Mutating a nanobody against a Brassicaceae S-protein homolog

The target was an S-protein homolog from the Brassicaceae, the mustard family, and the sequence used may be a single domain of it. The binder was a nanobody of 118 residues.

Target: MNNLFIFLILFSLCIEHTIGGEIKLVLVNELHNKVLAIRCKSKNDNLGDHDLRVGQSKRFEFSDNVWKTTLFWCNMWQAPSYRVHQRFDAYRSKWKRHLDPTYFWIAREDGVYFREDELYGYKPPVKRYDWNHTAP

Starting nanobody: QVQLVESGGGLVQPGGSLRLSCVDSRSTISRKSANWYRQAPGKERELVAALLLSGITTYADSVKGRFTISRDNAKNTVYLQMRDLKPEDTAVYYCNLFNYETARSGPWGQGTQVTVSS

The predicted pose of the binder on its target:
């Protein structure tokens, strides 16, 4: 296998995931007294495992893949029991309606809320999912 | 097969100390969160302490200031250091691991008995 070809493939993959991507995905812990554990992934990328204390948020930045078929899905768990959880699509390429959008997913006591940044002002988050509960 | 093993329990006088250990022979603990639970006779299993993947710790109110959860990744072991033990701490103690990637808790072990006799 040609070393230059391998280098170009690896370099291309690195460019796709460089800092300063045009899409921002923000997960926010608005629970009252629980840590929010999160894991977000796409087919080719893992954004890592993170634990958010009450009031904290985590921001991810990325660009769409060259096929414009990017899907990131996230898991949210209320730690430390992990019995209260939700899995949801957090970003899809077809959702993009303006340049450099930010998508917020907010964990609250009664469910998972969503809002997108607005060009014309603030709109409050809307509940998209109830929490799922698993047996111990 | 998969085996999670708790150890370090025993009989102790009030005010005494014990350190419990939890080892998963199948896999590394470094990529998992860890919980200690306890179950006294006739009661439901309750969460006692948690160590999240990030290093955040949480404790039940009844054990705050007396119990410390920790891990040693080199030894692939999770610990529960118990100090100032009280008769109400008498229970079987269980360790349980949660895997963020699979979204599953591991199996339960047999537990380790802690008895605090007055």

The site on the target comprised Val35, Ala37, Ile38, Arg39, His50, Asp51, Trp77 and Ala79 in strands, and Asp49, Arg53, Pro80 and Tyr82 in loops. Numbering runs sequentially along each chain and follows no antibody scheme. All structures and binding effects here are model predictions, and experiments might show otherwise. Every mutation was in the nanobody, and each design was built on the best design so far.

1. Glu101Tyr replaced a CDR3 glutamate that lay against the target's Arg39. Its predicted consequence for complex formation was a large loss relative to the starting design. No reliable binding geometry emerged. An acid is a natural neighbour for arginine, and the tyrosine probably gave up that attraction while adding awkward bulk.

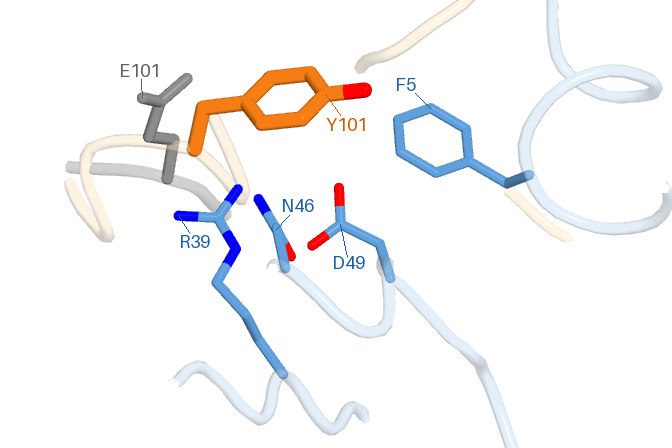
Glu101Tyr with target Arg39, Asn46 and Asp49, showing the old side chain in gray, the new one in orange and the target's residues in blue. Only one of the repeated predictions is pictured each time, with dashes for its possible hydrogen bonds; the text counts only contacts that most of the models share.

2. Leu53Glu changed a CDR2 leucine that rested on the target's Asp49. Binding was computed for this variant, and it fell far below that of the starting design. The nanobody could not be placed with confidence. A carboxylate so near the target's Asp49 and Asp51 was probably repelled by both.

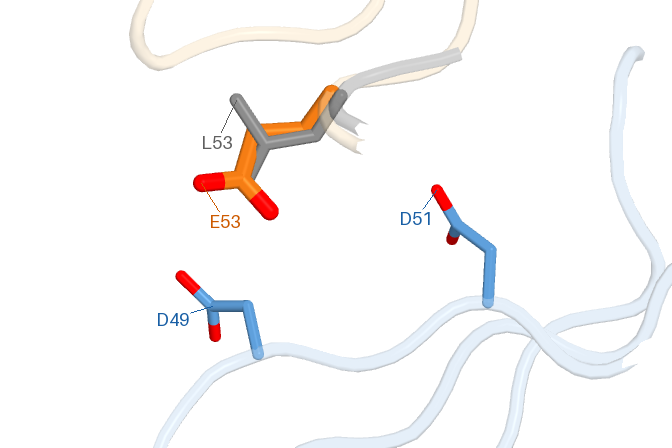
Leu53Glu, laid onto the earlier design's pose, with target Asp49 and Asp51.

3. Thr58Asp altered a CDR2 residue that only grazed the target's Pro80, and Phe98Asn altered a CDR3 ring lying against the target's Trp77 and Tyr82. With both in place, the target was predicted to be engaged far worse than by the starting design. The model settled on no clear complex. Asparagine is a poor substitute for a ring among aromatics, although the new acid may also have contributed.

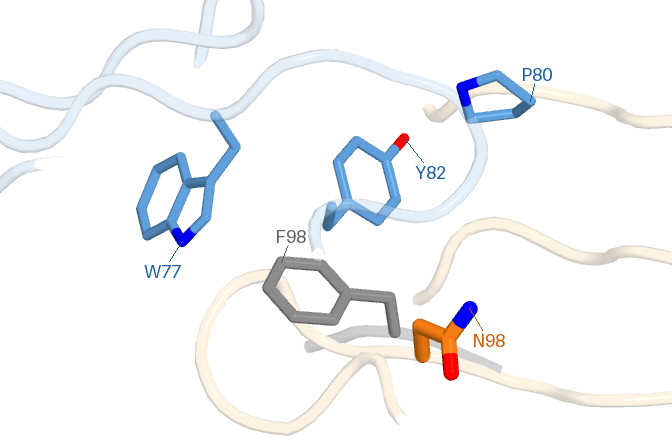
Phe98Asn with target Trp77, Pro80 and Tyr82.

4. Ser33Tyr was paired with Tyr100Phe. Ser33, in CDR1, touched and hydrogen-bonded to the target's Tyr82. Tyr100, in CDR3, lay among the target's Ala37, Asp49, Asp51, Trp77 and Tyr82, with hydrogen bonds to Asp51 and Tyr82. Set against the starting design, this was a far weaker predicted binder, without a dependable pose. Phenylalanine lacks the hydroxyl for those bonds, and a ring at position 33 may have been too large; either could have sufficed.

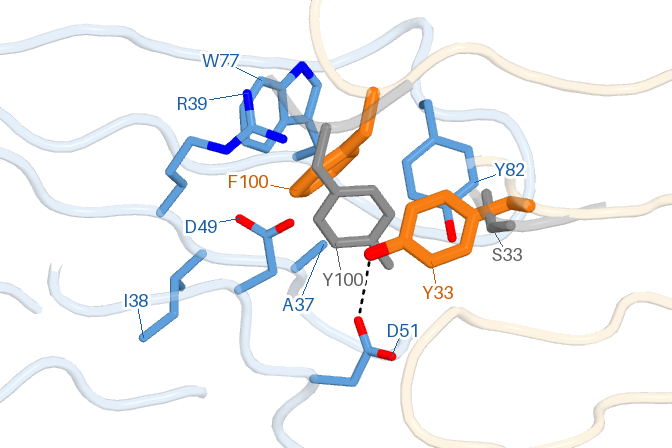
Ser33Tyr and Tyr100Phe with target Ala37, Asp49, Asp51, Trp77 and Tyr82.

5. Ala50Thr and Leu53Ile changed CDR2 residues that touched the target's Pro80 and Asp49, respectively. The computed effect on complex formation was a loss. Both new side chains kept those partners, but the nanobody's Asn35 lost its hydrogen bond to the backbone of Pro80. The larger threonine may have nudged that loop away, though the mutations were not tested separately.

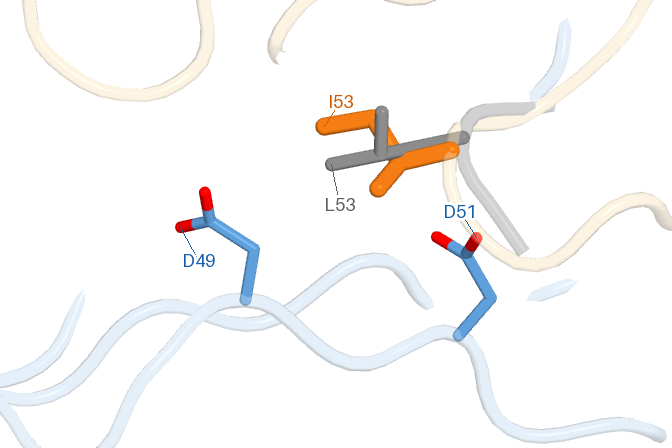
Leu53Ile with target Asp49 and Asp51.

6. Leu52Met replaced a CDR2 leucine nestled among the target's Val35, Asp51, Ala79 and Pro80, while Arg104Ser replaced a CDR3 arginine with no lasting target contact. Predicted binding showed a large gain over the starting design, and this became the best design so far. Met52 kept Val35, Ala79 and Pro80 but no longer touched Asp51, and Ser104 stayed clear of the target. Flexible methionine may have fitted this mostly nonpolar patch more comfortably, or losing the arginine may have helped indirectly. The contacts alone did not explain so large a gain.

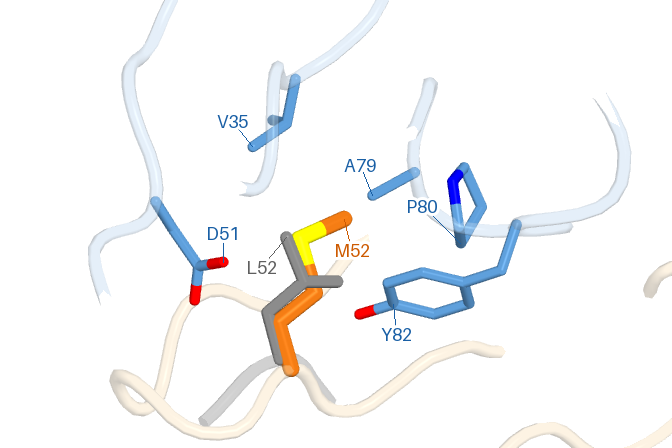
Leu52Met with target Val35, Asp51, Ala79 and Pro80.

7. Ser33Asp changed the serine bonded to the target's Tyr82, and Ile56Leu changed a CDR2 residue lying against the target's Val35 and Arg53. With these mutations, modelled engagement was far worse than for the best design so far. No convincing complex formed in the model. The leucine was the milder change, so suspicion fell on a charge pressed against Tyr82, not far from the target's Asp51.

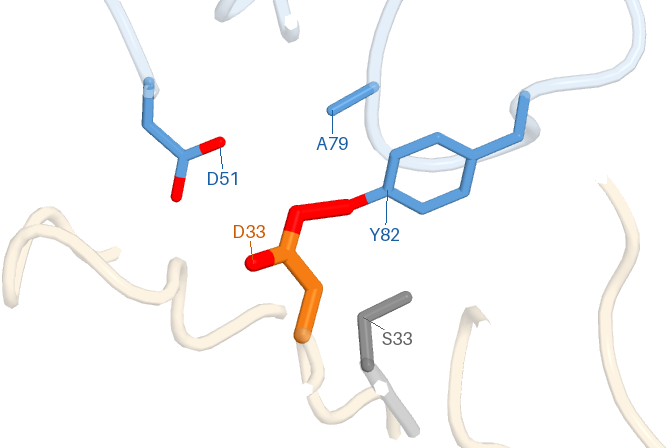
Ser33Asp with target Asp51, Ala79 and Tyr82.

8. Ser33Asp, at the contact with the target's Tyr82, was next combined with Leu53Tyr, at the contact with its Asp49. This variant was predicted to be a far weaker binder than the best design so far, and its placement was uncertain. Two such results with different partners strengthened the case against Asp33, although the bulk of Tyr53 could have done its own damage.

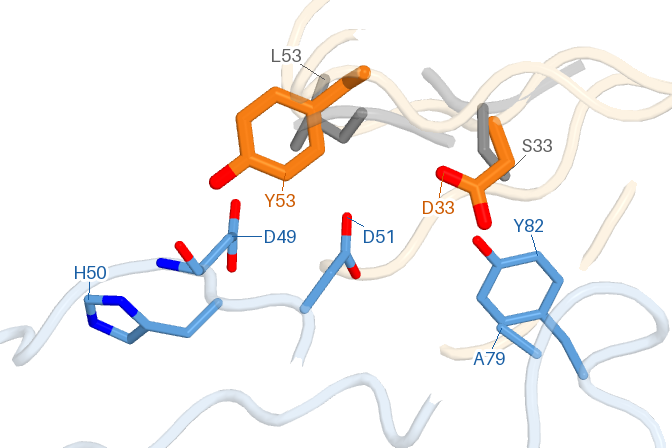
Ser33Asp and Leu53Tyr, laid onto the earlier design's pose, with target Asp49, Asp51 and Tyr82.

9. Arg31Val replaced a CDR1 arginine that just brushed the target's Asp49, and Phe98Trp enlarged the ring against the target's Trp77 and Tyr82. The predicted consequence was a large loss of binding. Val31 made no sustained contact, while Trp98 kept both aromatic partners. The backbone of the nanobody's Tyr100 gained a hydrogen bond to the target's Arg39, but Tyr100 no longer leaned on Asp51, and Glu101 left Arg39. The larger ring may have displaced CDR3, though losing a positive charge near Asp49 could also have mattered.

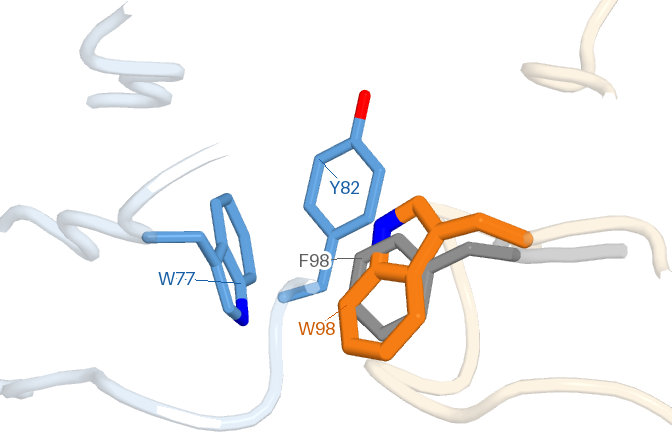
Phe98Trp with target Trp77 and Tyr82.

10. Leu53Met changed the leucine beside the target's Asp49, and Tyr100Trp changed the tyrosine bonded to the target's Asp51 and Tyr82. Computed binding came out far below that of the best design so far, with no trustworthy arrangement of the two proteins. Tryptophan probably could neither fit the tyrosine's space nor reproduce its hydrogen bonds. The methionine's share was unknown.

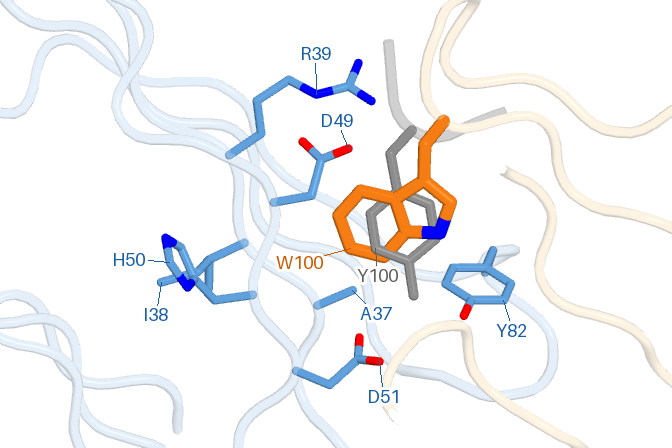
Tyr100Trp with target Ala37, Arg39, Asp49, Asp51 and Tyr82.

11. Ser33Ala removed the hydroxyl that hydrogen-bonded to the target's Tyr82. With alanine there, the target was predicted to be engaged better, and this design became the best so far, carrying Met52 and Ser104 with it. Ala33 still touched Tyr82, without the bond. A small nonpolar group apparently suited this spot, and the serine's bond may never have repaid the cost of stripping water from its hydroxyl.

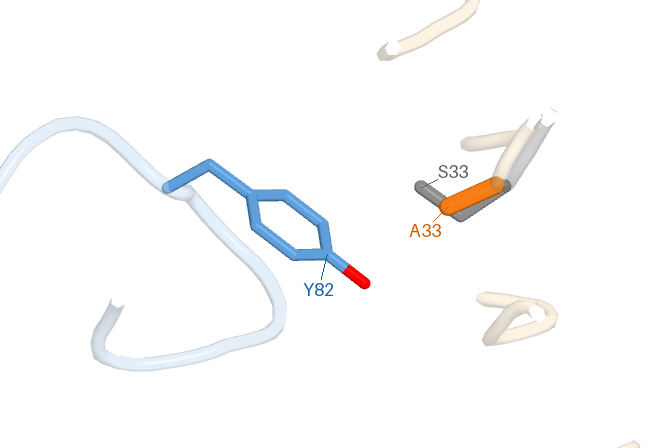
Ser33Ala with target Tyr82.

12. Ser54Leu replaced a CDR2 serine that hydrogen-bonded to the target's Asp51 through both backbone and side chain. Ile56Arg replaced the isoleucine against the target's Val35 and Arg53. Compared with the best design so far, this was a far weaker binder in the model, which found no secure pose. Both mutations offered plausible causes: leucine has no hydroxyl for the aspartate, and arginine would face a like charge.

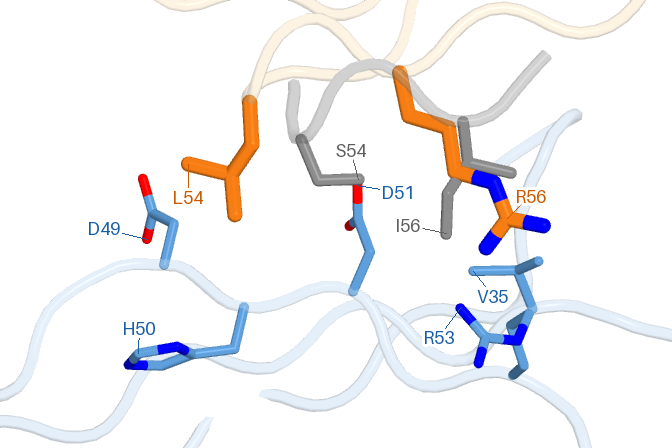
Ser54Leu and Ile56Arg with target Val35, Asp51 and Arg53.

13. Leu53Val shortened the side chain against the target's Asp49, and Asn99Ser changed a CDR3 residue with no persistent target contact. The computed effect was a gain in binding, and both mutations joined the best design so far. Val53 gave up Asp49 and made a backbone hydrogen bond to the target's Asp51, which Met52 now touched as well. Ser99 remained out of contact. The shorter side chain may have let CDR2 settle closer, though the serine could have helped by shaping CDR3.

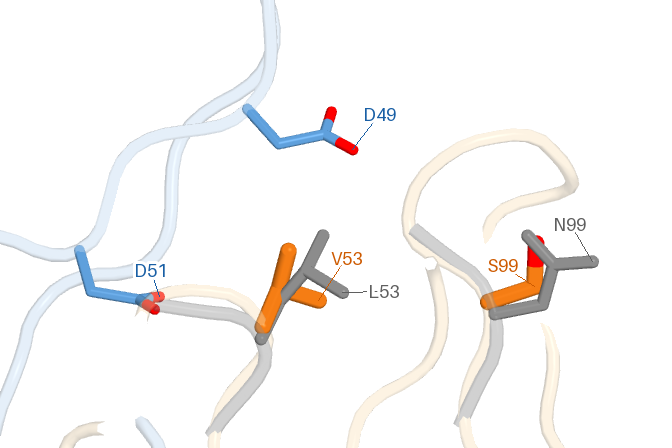
Leu53Val and Asn99Ser with target Asp49 and Asp51.

14. Ile56Asp put an acid in place of the isoleucine touching the target's Val35 and Arg53. Predicted binding fell relative to the best design so far. Asp56 formed a salt bridge with that arginine, but the Val35 contact disappeared, and the nanobody's Met52 lost the target's Pro80. The salt bridge apparently did not compensate for the lost nonpolar packing.

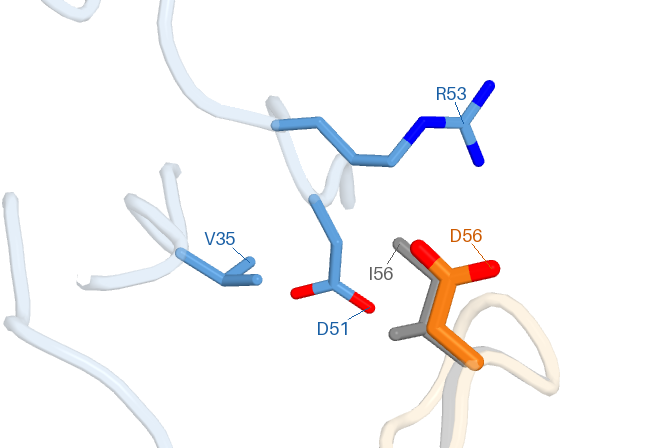
Ile56Asp with target Val35, Asp51 and Arg53.

15. Arg31Thr changed the arginine at the fringe of the target's Asp49, and Phe98His changed the ring against its Trp77 and Tyr82. With the pair in place, the modelled interaction was worse than for the best design so far. Thr31 skimmed the target's Arg39 and Asp49, and His98 kept only Tyr82. The nanobody's Tyr100 and Ala103 also stopped packing against Trp77, and Ile56 left Val35. Val53 picked up Asp49, and the Tyr100 backbone gained hydrogen bonds to the target's Asn75 and Trp77. The smaller, more polar ring may have loosened the cluster around Trp77, although Thr31 could not be excluded.

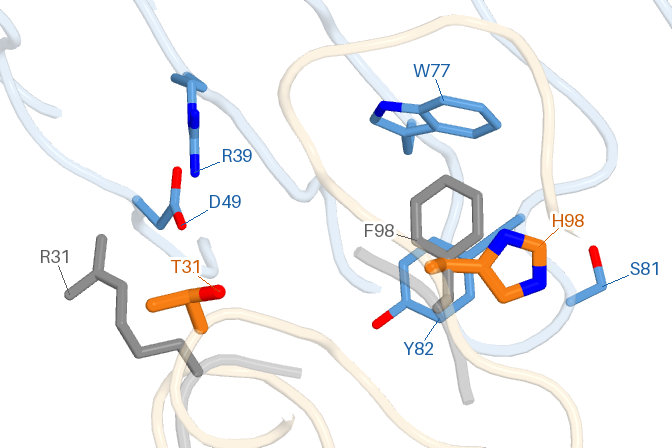
Arg31Thr and Phe98His with target Arg39, Asp49, Trp77 and Tyr82.

16. Tyr100His replaced the tyrosine bonded to the target's Asp51 and Tyr82, and Glu101Phe replaced the glutamate on its Arg39. This variant was expected to bind far more weakly than the best design so far. His100 still touched Ala37, Asp49, Trp77 and Tyr82 but lost Asp51 and its hydrogen bonds, while Phe101 lay against Arg39. The nanobody's Met52 and Val53 also lost Asp51, and Phe98 lost Trp77. Histidine was probably too short to reach Asp51, and a ring at position 101 had already fared badly alone.

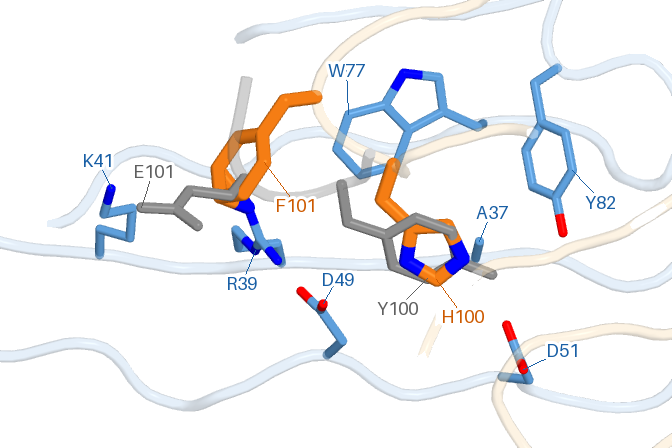
Tyr100His and Glu101Phe with target Ala37, Arg39, Asp49, Asp51, Trp77 and Tyr82.

17. Tyr100Asn and Glu101Asp shortened the same two residues, the partners of the target's Asp51 and Tyr82 and of its Arg39, respectively. The predicted result for complex formation was a large loss, and no well-defined pose remained. Asparagine probably could not fill the space the ring left. Aspartate kept the charge but had less reach, and its own effect was unresolved.

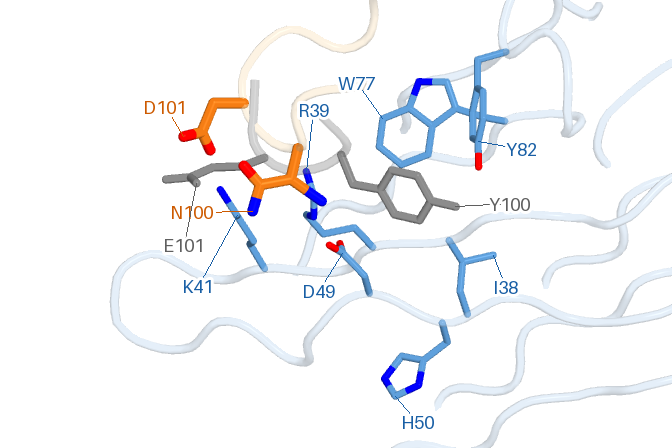
Tyr100Asn and Glu101Asp with target Arg39, Asp49, Trp77 and Tyr82.

18. Ala33Leu enlarged the alanine resting on the target's Tyr82. Binding was computed to be far poorer than for the best design so far, and the model could not seat the nanobody reliably. Since leucine is also nonpolar, size was the likely problem, consistent with the designs carrying tyrosine or aspartate here.

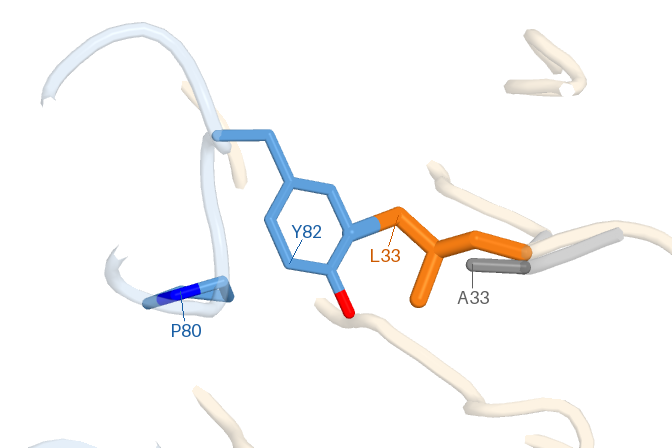
Ala33Leu with target Pro80 and Tyr82.

The best design overall was design 13, carrying Ser33Ala, Leu52Met, Leu53Val, Asn99Ser and Arg104Ser. It was predicted to bind far better than the starting nanobody, with a confidently modelled interface.

Final nanobody: QVQLVESGGGLVQPGGSLRLSCVDSRSTISRKAANWYRQAPGKERELVAALMVSGITTYADSVKGRFTISRDNAKNTVYLQMRDLKPEDTAVYYCNLFSYETASSGPWGQGTQVTVSS

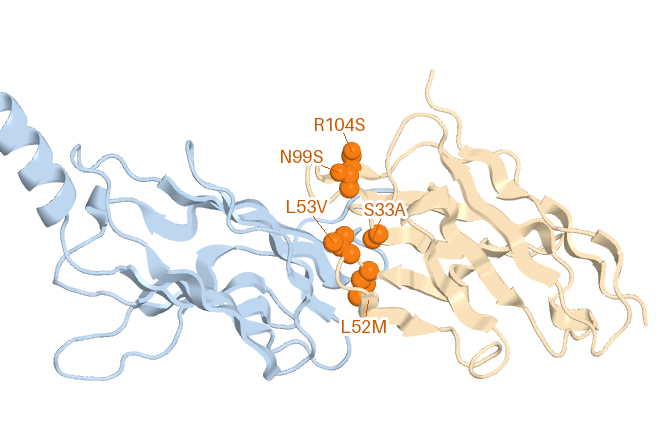
The whole final complex, with the target in pale blue, the nanobody in pale orange and the side chains that differ from the start as orange spheres.

For this target, the predictions favored a tyrosine at nanobody position 100, hydrogen-bonded to the target's Asp51 and Tyr82, and a phenylalanine at 98 against its Trp77 and Tyr82. Every design that changed either did worse, though always with a second mutation present. They also favored glutamate at 101 beside the target's Arg39, and a very small side chain at 33, with alanine preferred to serine.

In CDR2, the favored arrangement had Met52 and Ile56 covering the target's nonpolar patch around Val35, with a compact Val53 and Ser54 hydrogen-bonding to its Asp51. The nanobody's Asn35, Leu47 and Ala50 held the target's Pro80, and Ala103 touched its Trp77. Met52 and Val53 arrived together with Ser104 and Ser99, respectively, so the credit within each pair remained open.

The predictions argued against bulk or negative charge at nanobody position 33, an acid at 53, a ring at 101, and trading the nonpolar contact at 56 for a salt bridge. On this site, they favored close fit and the hydrogen bonds to the target's Asp51 over added size or charge.